The starting design is a nanobody (VHH) that sits against helices and neighbouring loops of a DUF4242 domain-containing protein from a Chloroflexota bacterium, mainly through CDR2 and CDR3. All structures and binding outcomes here come from computation, not experiment.

Target: MNYYLAEMKLRVDAGSDLSWIRQVLDAACRRVDGASPGLKILSAVHIPDDGRLSCIVTAAGREDVQRLFDIALLPSARVLEVVDV

Starting design: DVQLVESGGGLVHPGGSLRLSCAASGRTSSIQAMGWFRQAPGKDREFVAAILWTIDFTYYADSVQGRFTISRDNDKNSVYLQMNSLKPEDTAVYYCAAKVSRGLFSPSGDYDYWGRGTQVTVSS

Predicted complex (target, then binder):
């Protein structure tokens, strides 16, 4: 399993409840569990000043991470392989 | 080109139930999500509930959580809103909305097509 940093532009209304973001990501993970074993979202943060979502994801490959965001109807992400320090 | 027609609105006493329906027609294979919104007189339109087609994900406004249930019928391209434990504050015109475009999505916004609405009145 590899570690990935995934970043995307995701603007939300000021003061809005952001819990739907984690909920939709968790639902997407459940949907692909059989096809993408070991895919997990380790952390997800939204950066309001930049309007960006940043996630740390474990997965077998970068394509699995892109597919996760596609089925969740989230914007295209920039996905970089990273190492845990 | 998606057309949306709401039905099921009406007058009900507090504590009662109603079930709203939204029938989609046209290019329904392009639908990716559907939602319900409502607008009371003199107020802004507010989000009620949404359902995503691809992953069977549902999301609700805090004010209706636990009382309303959104669902869909794959065979009929229809979405439903079961409204239980209705309160006078739920009185509004309820609108169905659909998203077909790709890209940035929020359950509370970014819908492409809208129905004409159906009136729900909760009163003694």
């Amino acid at each position: 399993m590899n570690y990935y940093l995934a970043e995307m532009k995701l603007r939300v209304d000021a003061g809005s409840d952001l819990s739907w973001i984690r909920q939709v990501l968790d639902a997407a993970c459940r949907r692909v569990d059989g096809a993408s074993p070991g895919l997990k979202i380790l952390s997800a943060v939204h950066i309001p000043d930049d309007g960006r979502l940043s996630c740390i994801v474990t997965a077998a490959g970068r394509e699995d991470v892109q597919r996760l965001f596609d089925i969740a109807l989230l914007p295209s992400a920039r996905v970089l392989e990273v190492v845990d320090v | 080109d998606v057309q949306l027609v709401e039905s099921g609105g009406g007058l009900v006493h507090p504590g009662g139930s109603l079930r709203l329906s939204c029938a989609a027609s046209g290019r329904t294979s392009s639908i990716q999500a559907m939602g319900w919104f409502r607008q009371a007189p003199g107020k802004d339109r507010e989000f009620v509930a949404a359902i995503l087609w691809t992953i069977d994900f549902t999301y609700y406004a805090d004010s209706v959580q636990g009382r309303f249930t959104i669902s869909r019928d794959n065979d009929k391209n229809s979405v439903y809103l079961q409204m239980n434990s209705l309160k006078p504050e739920d009185t509004a015109v309820y609108y169905c909305a659909a998203k077909v475009s790709r890209g940035l999505f929020s359950p509370s916004g970014d819908y492409d097509y809208w129905g004409r609405g159906t009136q729900v009145t909760v009163s003694s």

Residues are numbered sequentially along each chain, without an antibody scheme, and every change is in the binder. In CDR2, I55 and F57 lie along the target helix spanning Q23 to R31, T54 hydrogen-bonds to target R31 and I71, and Y59 meets target D17 and W20. Binder Q32 (CDR1) and L52 (CDR2) both touch target L73. In CDR3, L104 rests against target L10 and P75, and P107 against target W20. Framework D62 lies near the like-charged target D17.

Design 1 makes L52M+P107L, replacing the CDR2 leucine on target L73 and the CDR3 proline on target W20. According to the structural model, the pair decreases binding to the target. No reliable pose emerges, so there are no new contacts to explain the loss. The starting design remains the running best.

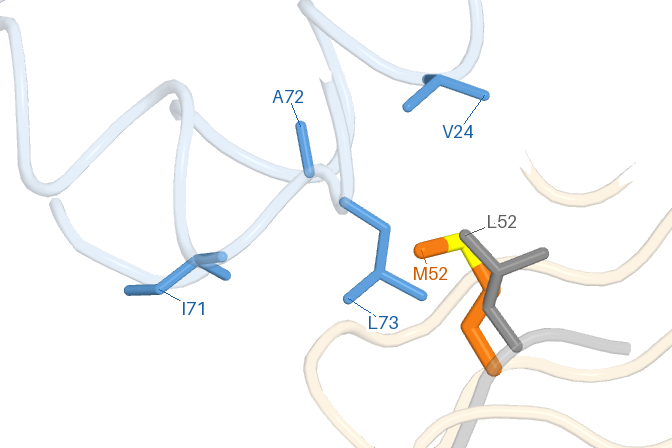
L52M beside target V24, I71, A72 and L73, with the old side chain gray, the new one orange and target residues blue. Only one of the repeated predictions is pictured each time, with dashes for its possible hydrogen bonds; the text goes by what most predictions agree on, which may be fewer bonds.

Design 2 makes S106T+P107T in CDR3, where the serine grazes target W20 and the proline lies against it. If we introduce these changes, we see tighter predicted binding, and both are carried forward. T106 still only grazes that ring and T107 has no stable partner, but binder R102 gains a salt bridge to target D70 and binder F105 settles on target W20. Removing the rigid proline may let the loop seat its other residues better.

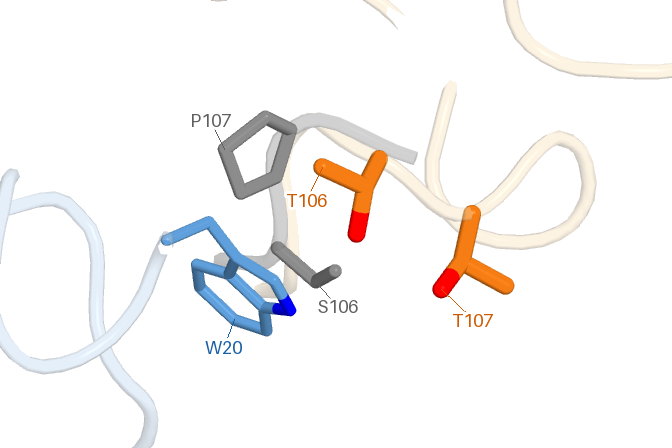
S106T+P107T near target W20, with the old binder laid onto the new pose.

Design 3 makes F105Y+T106P in the same loop, where F105 contacts target W20 and V24 and T106 skims W20. With this pair, the binder ends up binding worse in the model. Y105 lies on target P75 instead, while P106 takes up W20. The added hydroxyl or the stiffer backbone may draw the aromatic ring off a useful hydrophobic patch.

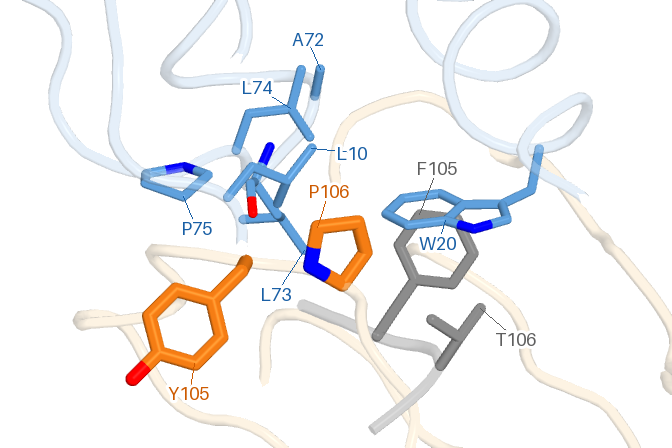
F105Y+T106P near target W20, L73 and P75, with the old binder laid onto the new pose.

Design 4 makes Q32M+I55L. The CDR1 glutamine touches target L73, and the CDR2 isoleucine covers target A27, A28, R31 and I71. Versus the running best, it is predicted to bind worse. M32 keeps its contact, but L55 loses target A27 and binder L104 leaves target P75. A new backbone hydrogen bond between binder G103 and target L73 apparently does not make up for the lost packing.

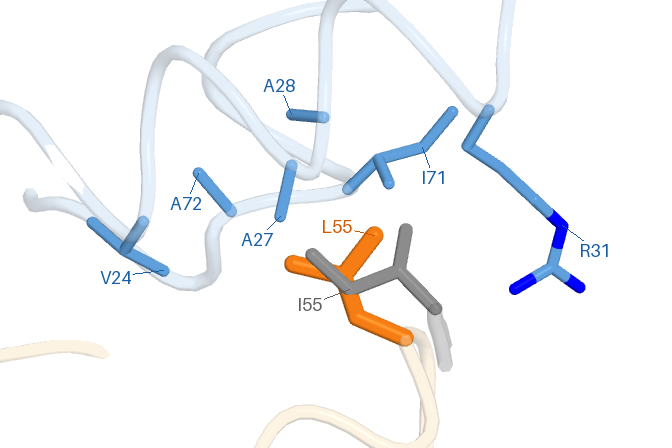
I55L among target A27, A28, R31 and I71.

Design 5, Q32Y+T106W, puts aromatic rings in place of the glutamine on target L73 and the threonine at the edge of target W20. After these changes, the binder is expected to bind more loosely. Y32 retains L73, and W106 reaches target L10 and W20, while binder L104 loses L10. The bulky tryptophan may compete with its neighbour for the same surface.

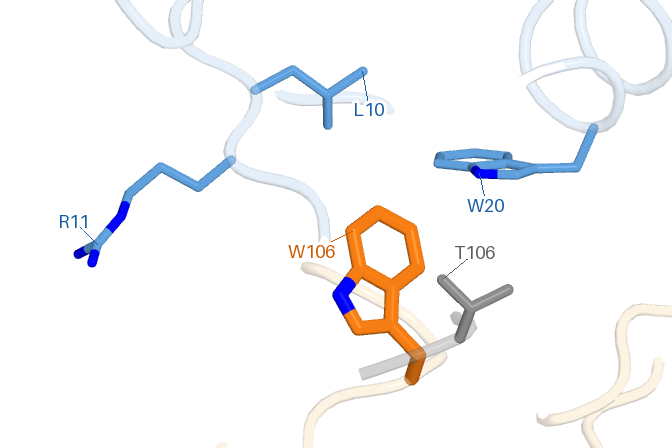
T106W with target L10, R11 and W20.

Design 6 makes F57L+F105I, replacing the CDR2 ring on target Q23, V24 and A27 and the CDR3 ring on target W20 and V24. According to the structural model, this greatly decreases binding. The binder cannot be placed with confidence. Smaller aliphatic side chains may cover the helix too poorly, although the two effects cannot be separated.

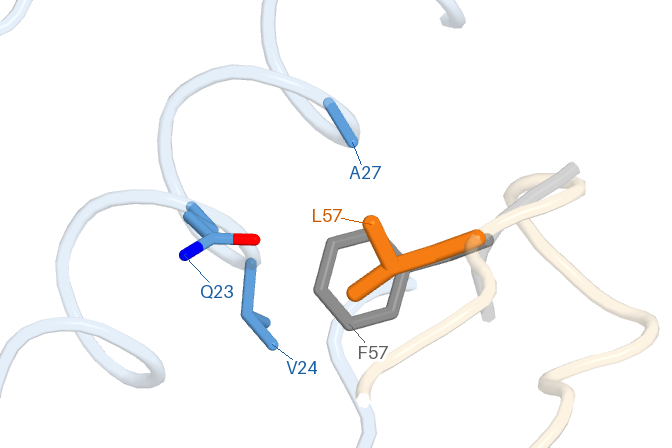
F57L with target Q23, V24 and A27.

Design 7 makes T54Y+L104V. T54 hydrogen-bonds to target R31 and I71, and L104 contacts target L10, L74 and P75. If we introduce both changes, predicted binding holds about steady, and neither is kept. Y54 trades the bond to I71 for one to target R67, V104 moves to target W20, and binder I55 loses target A27. Gains and losses may roughly cancel.

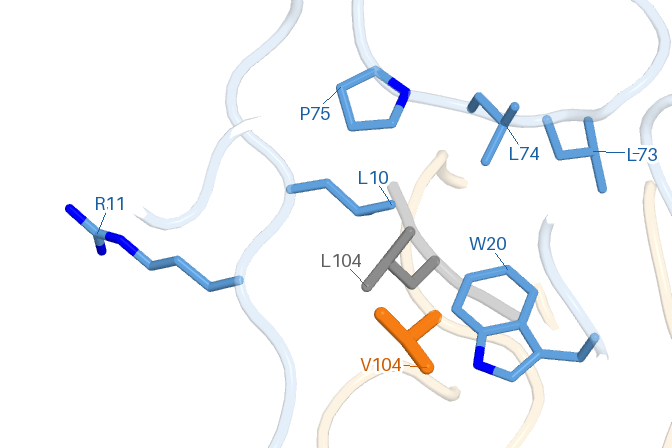
L104V with target L10, W20, L74 and P75.

Design 8 makes the single CDR2 change Y59R, at a tyrosine resting on target W20. As for this change, the binder ends up with better predicted binding, and R59 is carried forward. The arginine also rests on W20, so the contacts alone do not explain the gain. A positive charge may suit the tryptophan ring and the nearby acidic target D17.

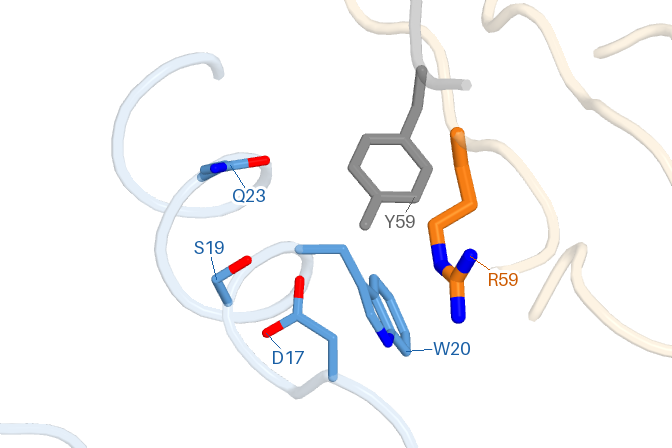
Y59R with target D17, S19, W20 and Q23.

Design 9 makes T54S+L104Q, at the threonine bonded to target R31 and I71 and the leucine on target L10, L74 and P75. Versus the running best, it is computed to bind better, and both changes stay. S54 keeps only its backbone bond to R31. Q104 lies along target L10, R11 and P75 and hydrogen-bonds to the R11 backbone, while binder D110 gains a salt bridge to R11 and binder T106 loses touch with target W20. Glutamine plausibly suits this loop because it can both pack and pair with exposed backbone, though its share of the gain is not isolated.

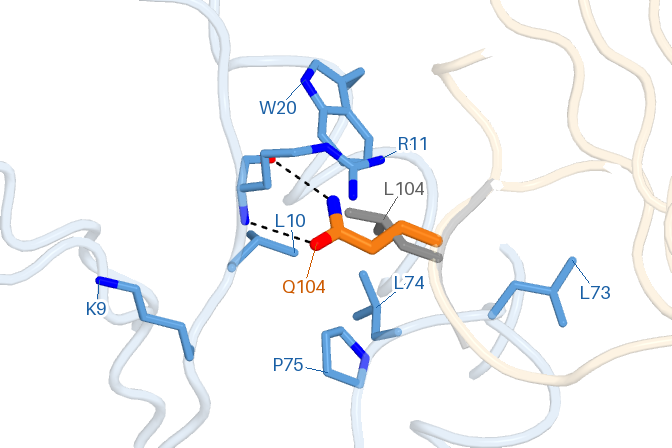
L104Q with target L10, R11, L74 and P75.

Design 10 makes S54I+F105V. S54 bonds through its backbone to target R31, and F105 now contacts target W20 and L73. After these changes, the modelled binder likely binds more loosely. I54 keeps the bond and adds target I71, and binder L52 gains target A72, but V105 only brushes L73. Binder Q104 loses its packing against target R11 and P75, and binder I55 loses target A27. Valine may be too small to brace CDR3.

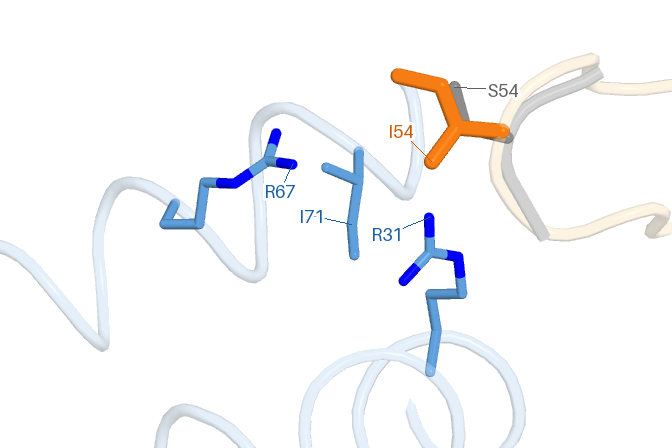
S54I with target R31, R67 and I71.

Design 11 makes L52F+G103K, enlarging the leucine on target L73 and the CDR3 glycine that skims target L73 and L74. According to the structural model, binding decreases sharply. The pose shifts: F52 reaches target V24 as well as L73, K103 finds no lasting partner, and binder I55 and F57 lose part of their packing. Binder D62 bonds to the backbone of target D17, bringing like charges together. The added bulk probably does not fit around target L73.

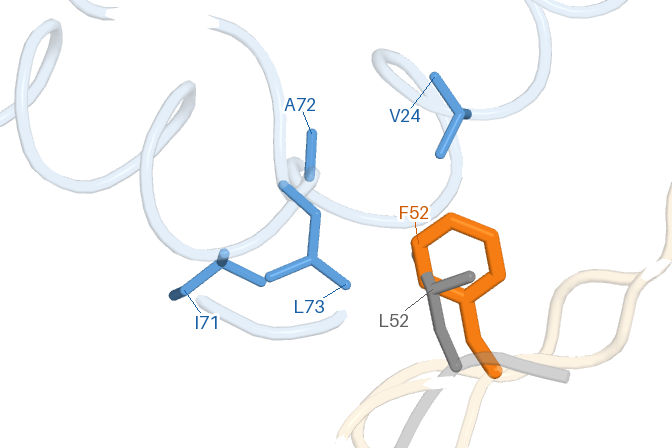
L52F with target V24, I71, A72 and L73.

Design 12 makes F57V alone, at the ring lying across target Q23, V24 and A27. If we introduce it, we see looser predicted binding. V57 keeps Q23 and V24 but not A27, and binder I55 exchanges target I71 for V24. This stretch of helix seems to prefer a broad ring to a short, branched side chain.

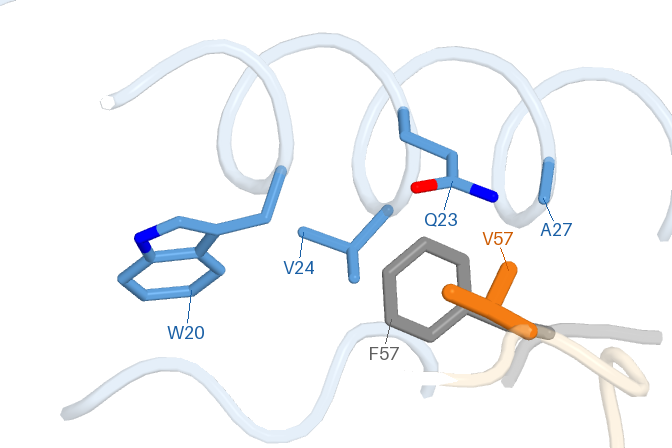
F57V with target W20, Q23, V24 and A27.

Design 13 makes R59Y+G103Q, at the arginine on target W20 and the glycine beside target L73 and L74. As for this pair, the binder ends up binding far worse in the prediction. No dependable pose is available to explain it. The reversal undoes an earlier gain, and a side chain at position 103 may also crowd the target loop.

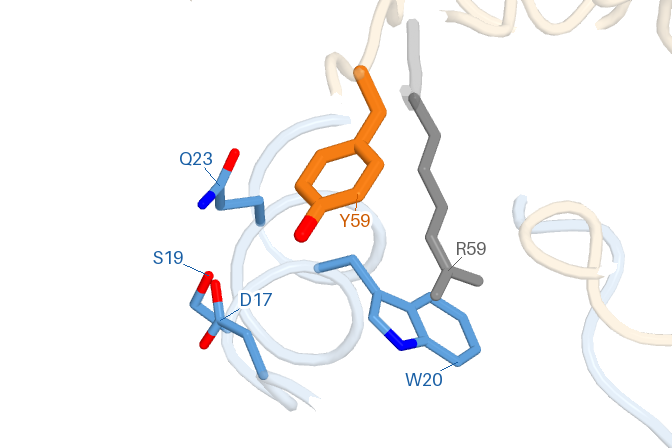
R59Y with target D17, S19, W20 and Q23.

Design 14 makes L52I+R102F. L52 touches target L73, and R102 in CDR3 forms the salt bridge to target D70. Versus the running best, it is predicted to bind better, and both changes are carried forward. I52 contacts target A72 and L73, and F102 lies against D70. Binder Q104 gains a backbone-to-backbone hydrogen bond with target L73, and binder F57 exchanges target A27 for W20, while binder F105 leaves W20 and binder I55 leaves target I71. A closer fit around target L73 may outweigh the lost salt bridge.

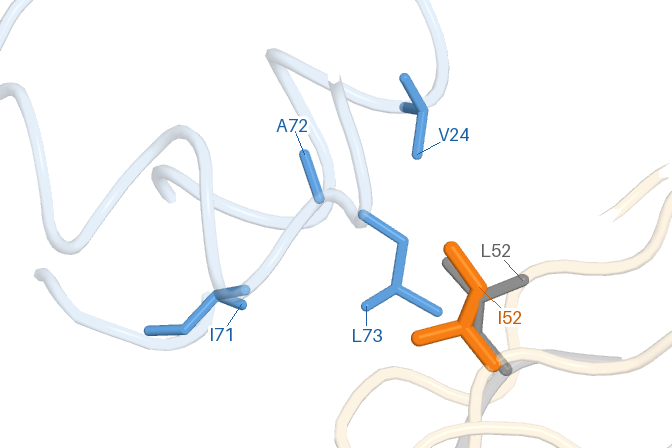
L52I with target V24, I71, A72 and L73.

Design 15 makes T107P, restoring the original proline where the threonine now touches target R11. After this change, the binder is expected to bind much more loosely. P107 returns to target W20, and binder R59 gains polar contacts with target D17, S19 and Q23. However, binder F57 loses W20, binder F102 loses target D70, and binder Q104 loses its backbone bond to target L73. Proline probably forces a loop shape that fits the site less well.

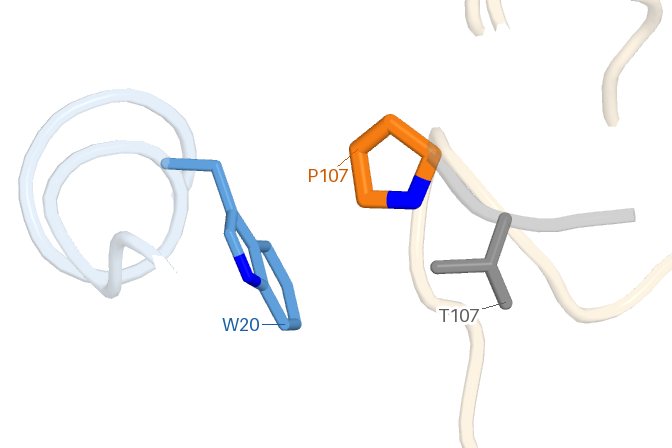
T107P near target W20, with the old binder laid onto the new pose.

Design 16 makes T107P+D110E, at two CDR3 residues that meet target R11, one by packing and one by a salt bridge. According to the structural model, the pair greatly decreases binding. P107 moves to target W20 and E110 has no stable contact. Binder S54 and I55 regain target I71 and binder T106 meets W20, but binder F102 again leaves target D70 and the Q104 bond to target L73 breaks. Proline alone gives a large predicted loss, so the effect of glutamate is unclear.

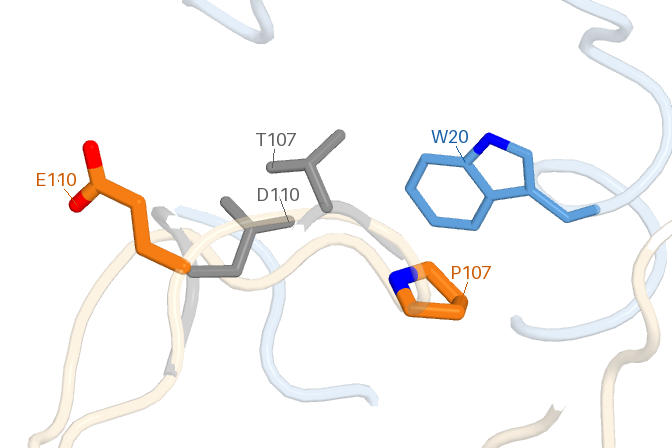
T107P+D110E near target W20, with the old binder laid onto the new pose.

Design 17 makes S101G, at a CDR3 serine in marginal contact with target L73. If we introduce it, we see essentially steady predicted binding, and the running best is unchanged. G101 remains just as peripheral, which suggests that the serine side chain contributes little.

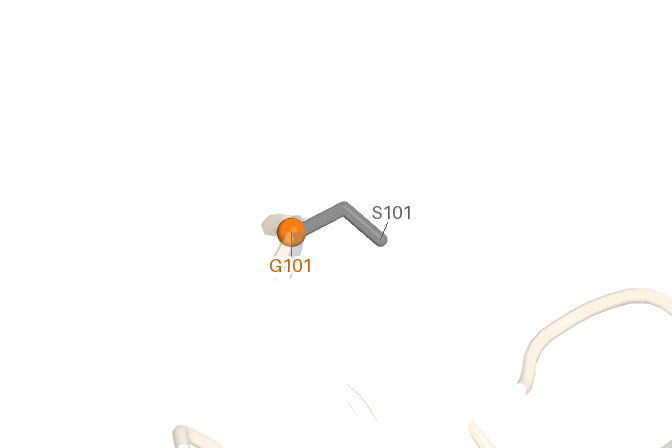
S101G, with no target residue close enough to be drawn.

The best design overall is design 14, which carries L52I+T54S+Y59R+R102F+L104Q+S106T+P107T. It is predicted to bind far better than the starting design, and its interface is modelled with confidence.

Final design: DVQLVESGGGLVHPGGSLRLSCAASGRTSSIQAMGWFRQAPGKDREFVAAIIWSIDFTRYADSVQGRFTISRDNDKNSVYLQMNSLKPEDTAVYYCAAKVSFGQFTTSGDYDYWGRGTQVTVSS

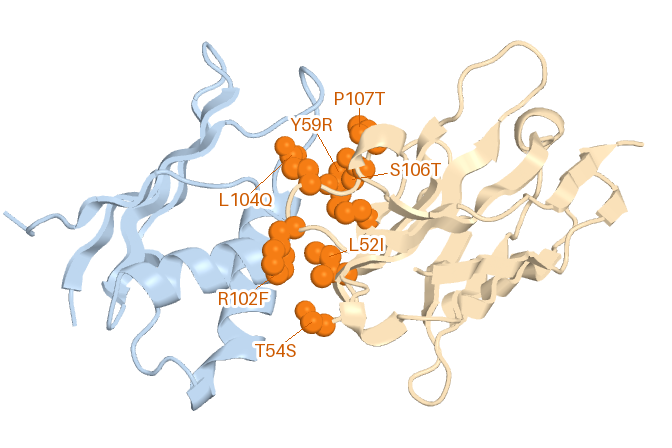
The whole final complex, with the target pale blue, the binder pale orange and side chains that differ from the start as orange spheres.

The predictions favor a binder that covers the target helix from W20 to R31 with nonpolar surface. Binder I55 lies on target A27, A28 and R31, and an aromatic F57 on target W20, Q23 and V24. A small S54 holds target R31 through its backbone, and arginine is preferred to tyrosine at binder position 59, beside target W20. Around target L73, the favored arrangement combines binder Q32, a compact branched I52 and an aromatic F105, with F102 nearby on target D70. The target loops also take polar partners: binder Q104 bonds to the backbones of target R11 and L73, and an acidic D110 pairs with R11.

The predictions disfavor proline in place of threonine at binder position 107 and a short aliphatic side chain at 57. These preferences, like that for R59, rest on single changes. Replacing F105 or Q32, adding a long side chain at G103, and placing methionine or phenylalanine at 52 also accompany predicted losses, but only in paired changes, so those cautions are less certain. Across the series, the models appear to reward a well-seated CDR3 more than any added contact that disturbs it.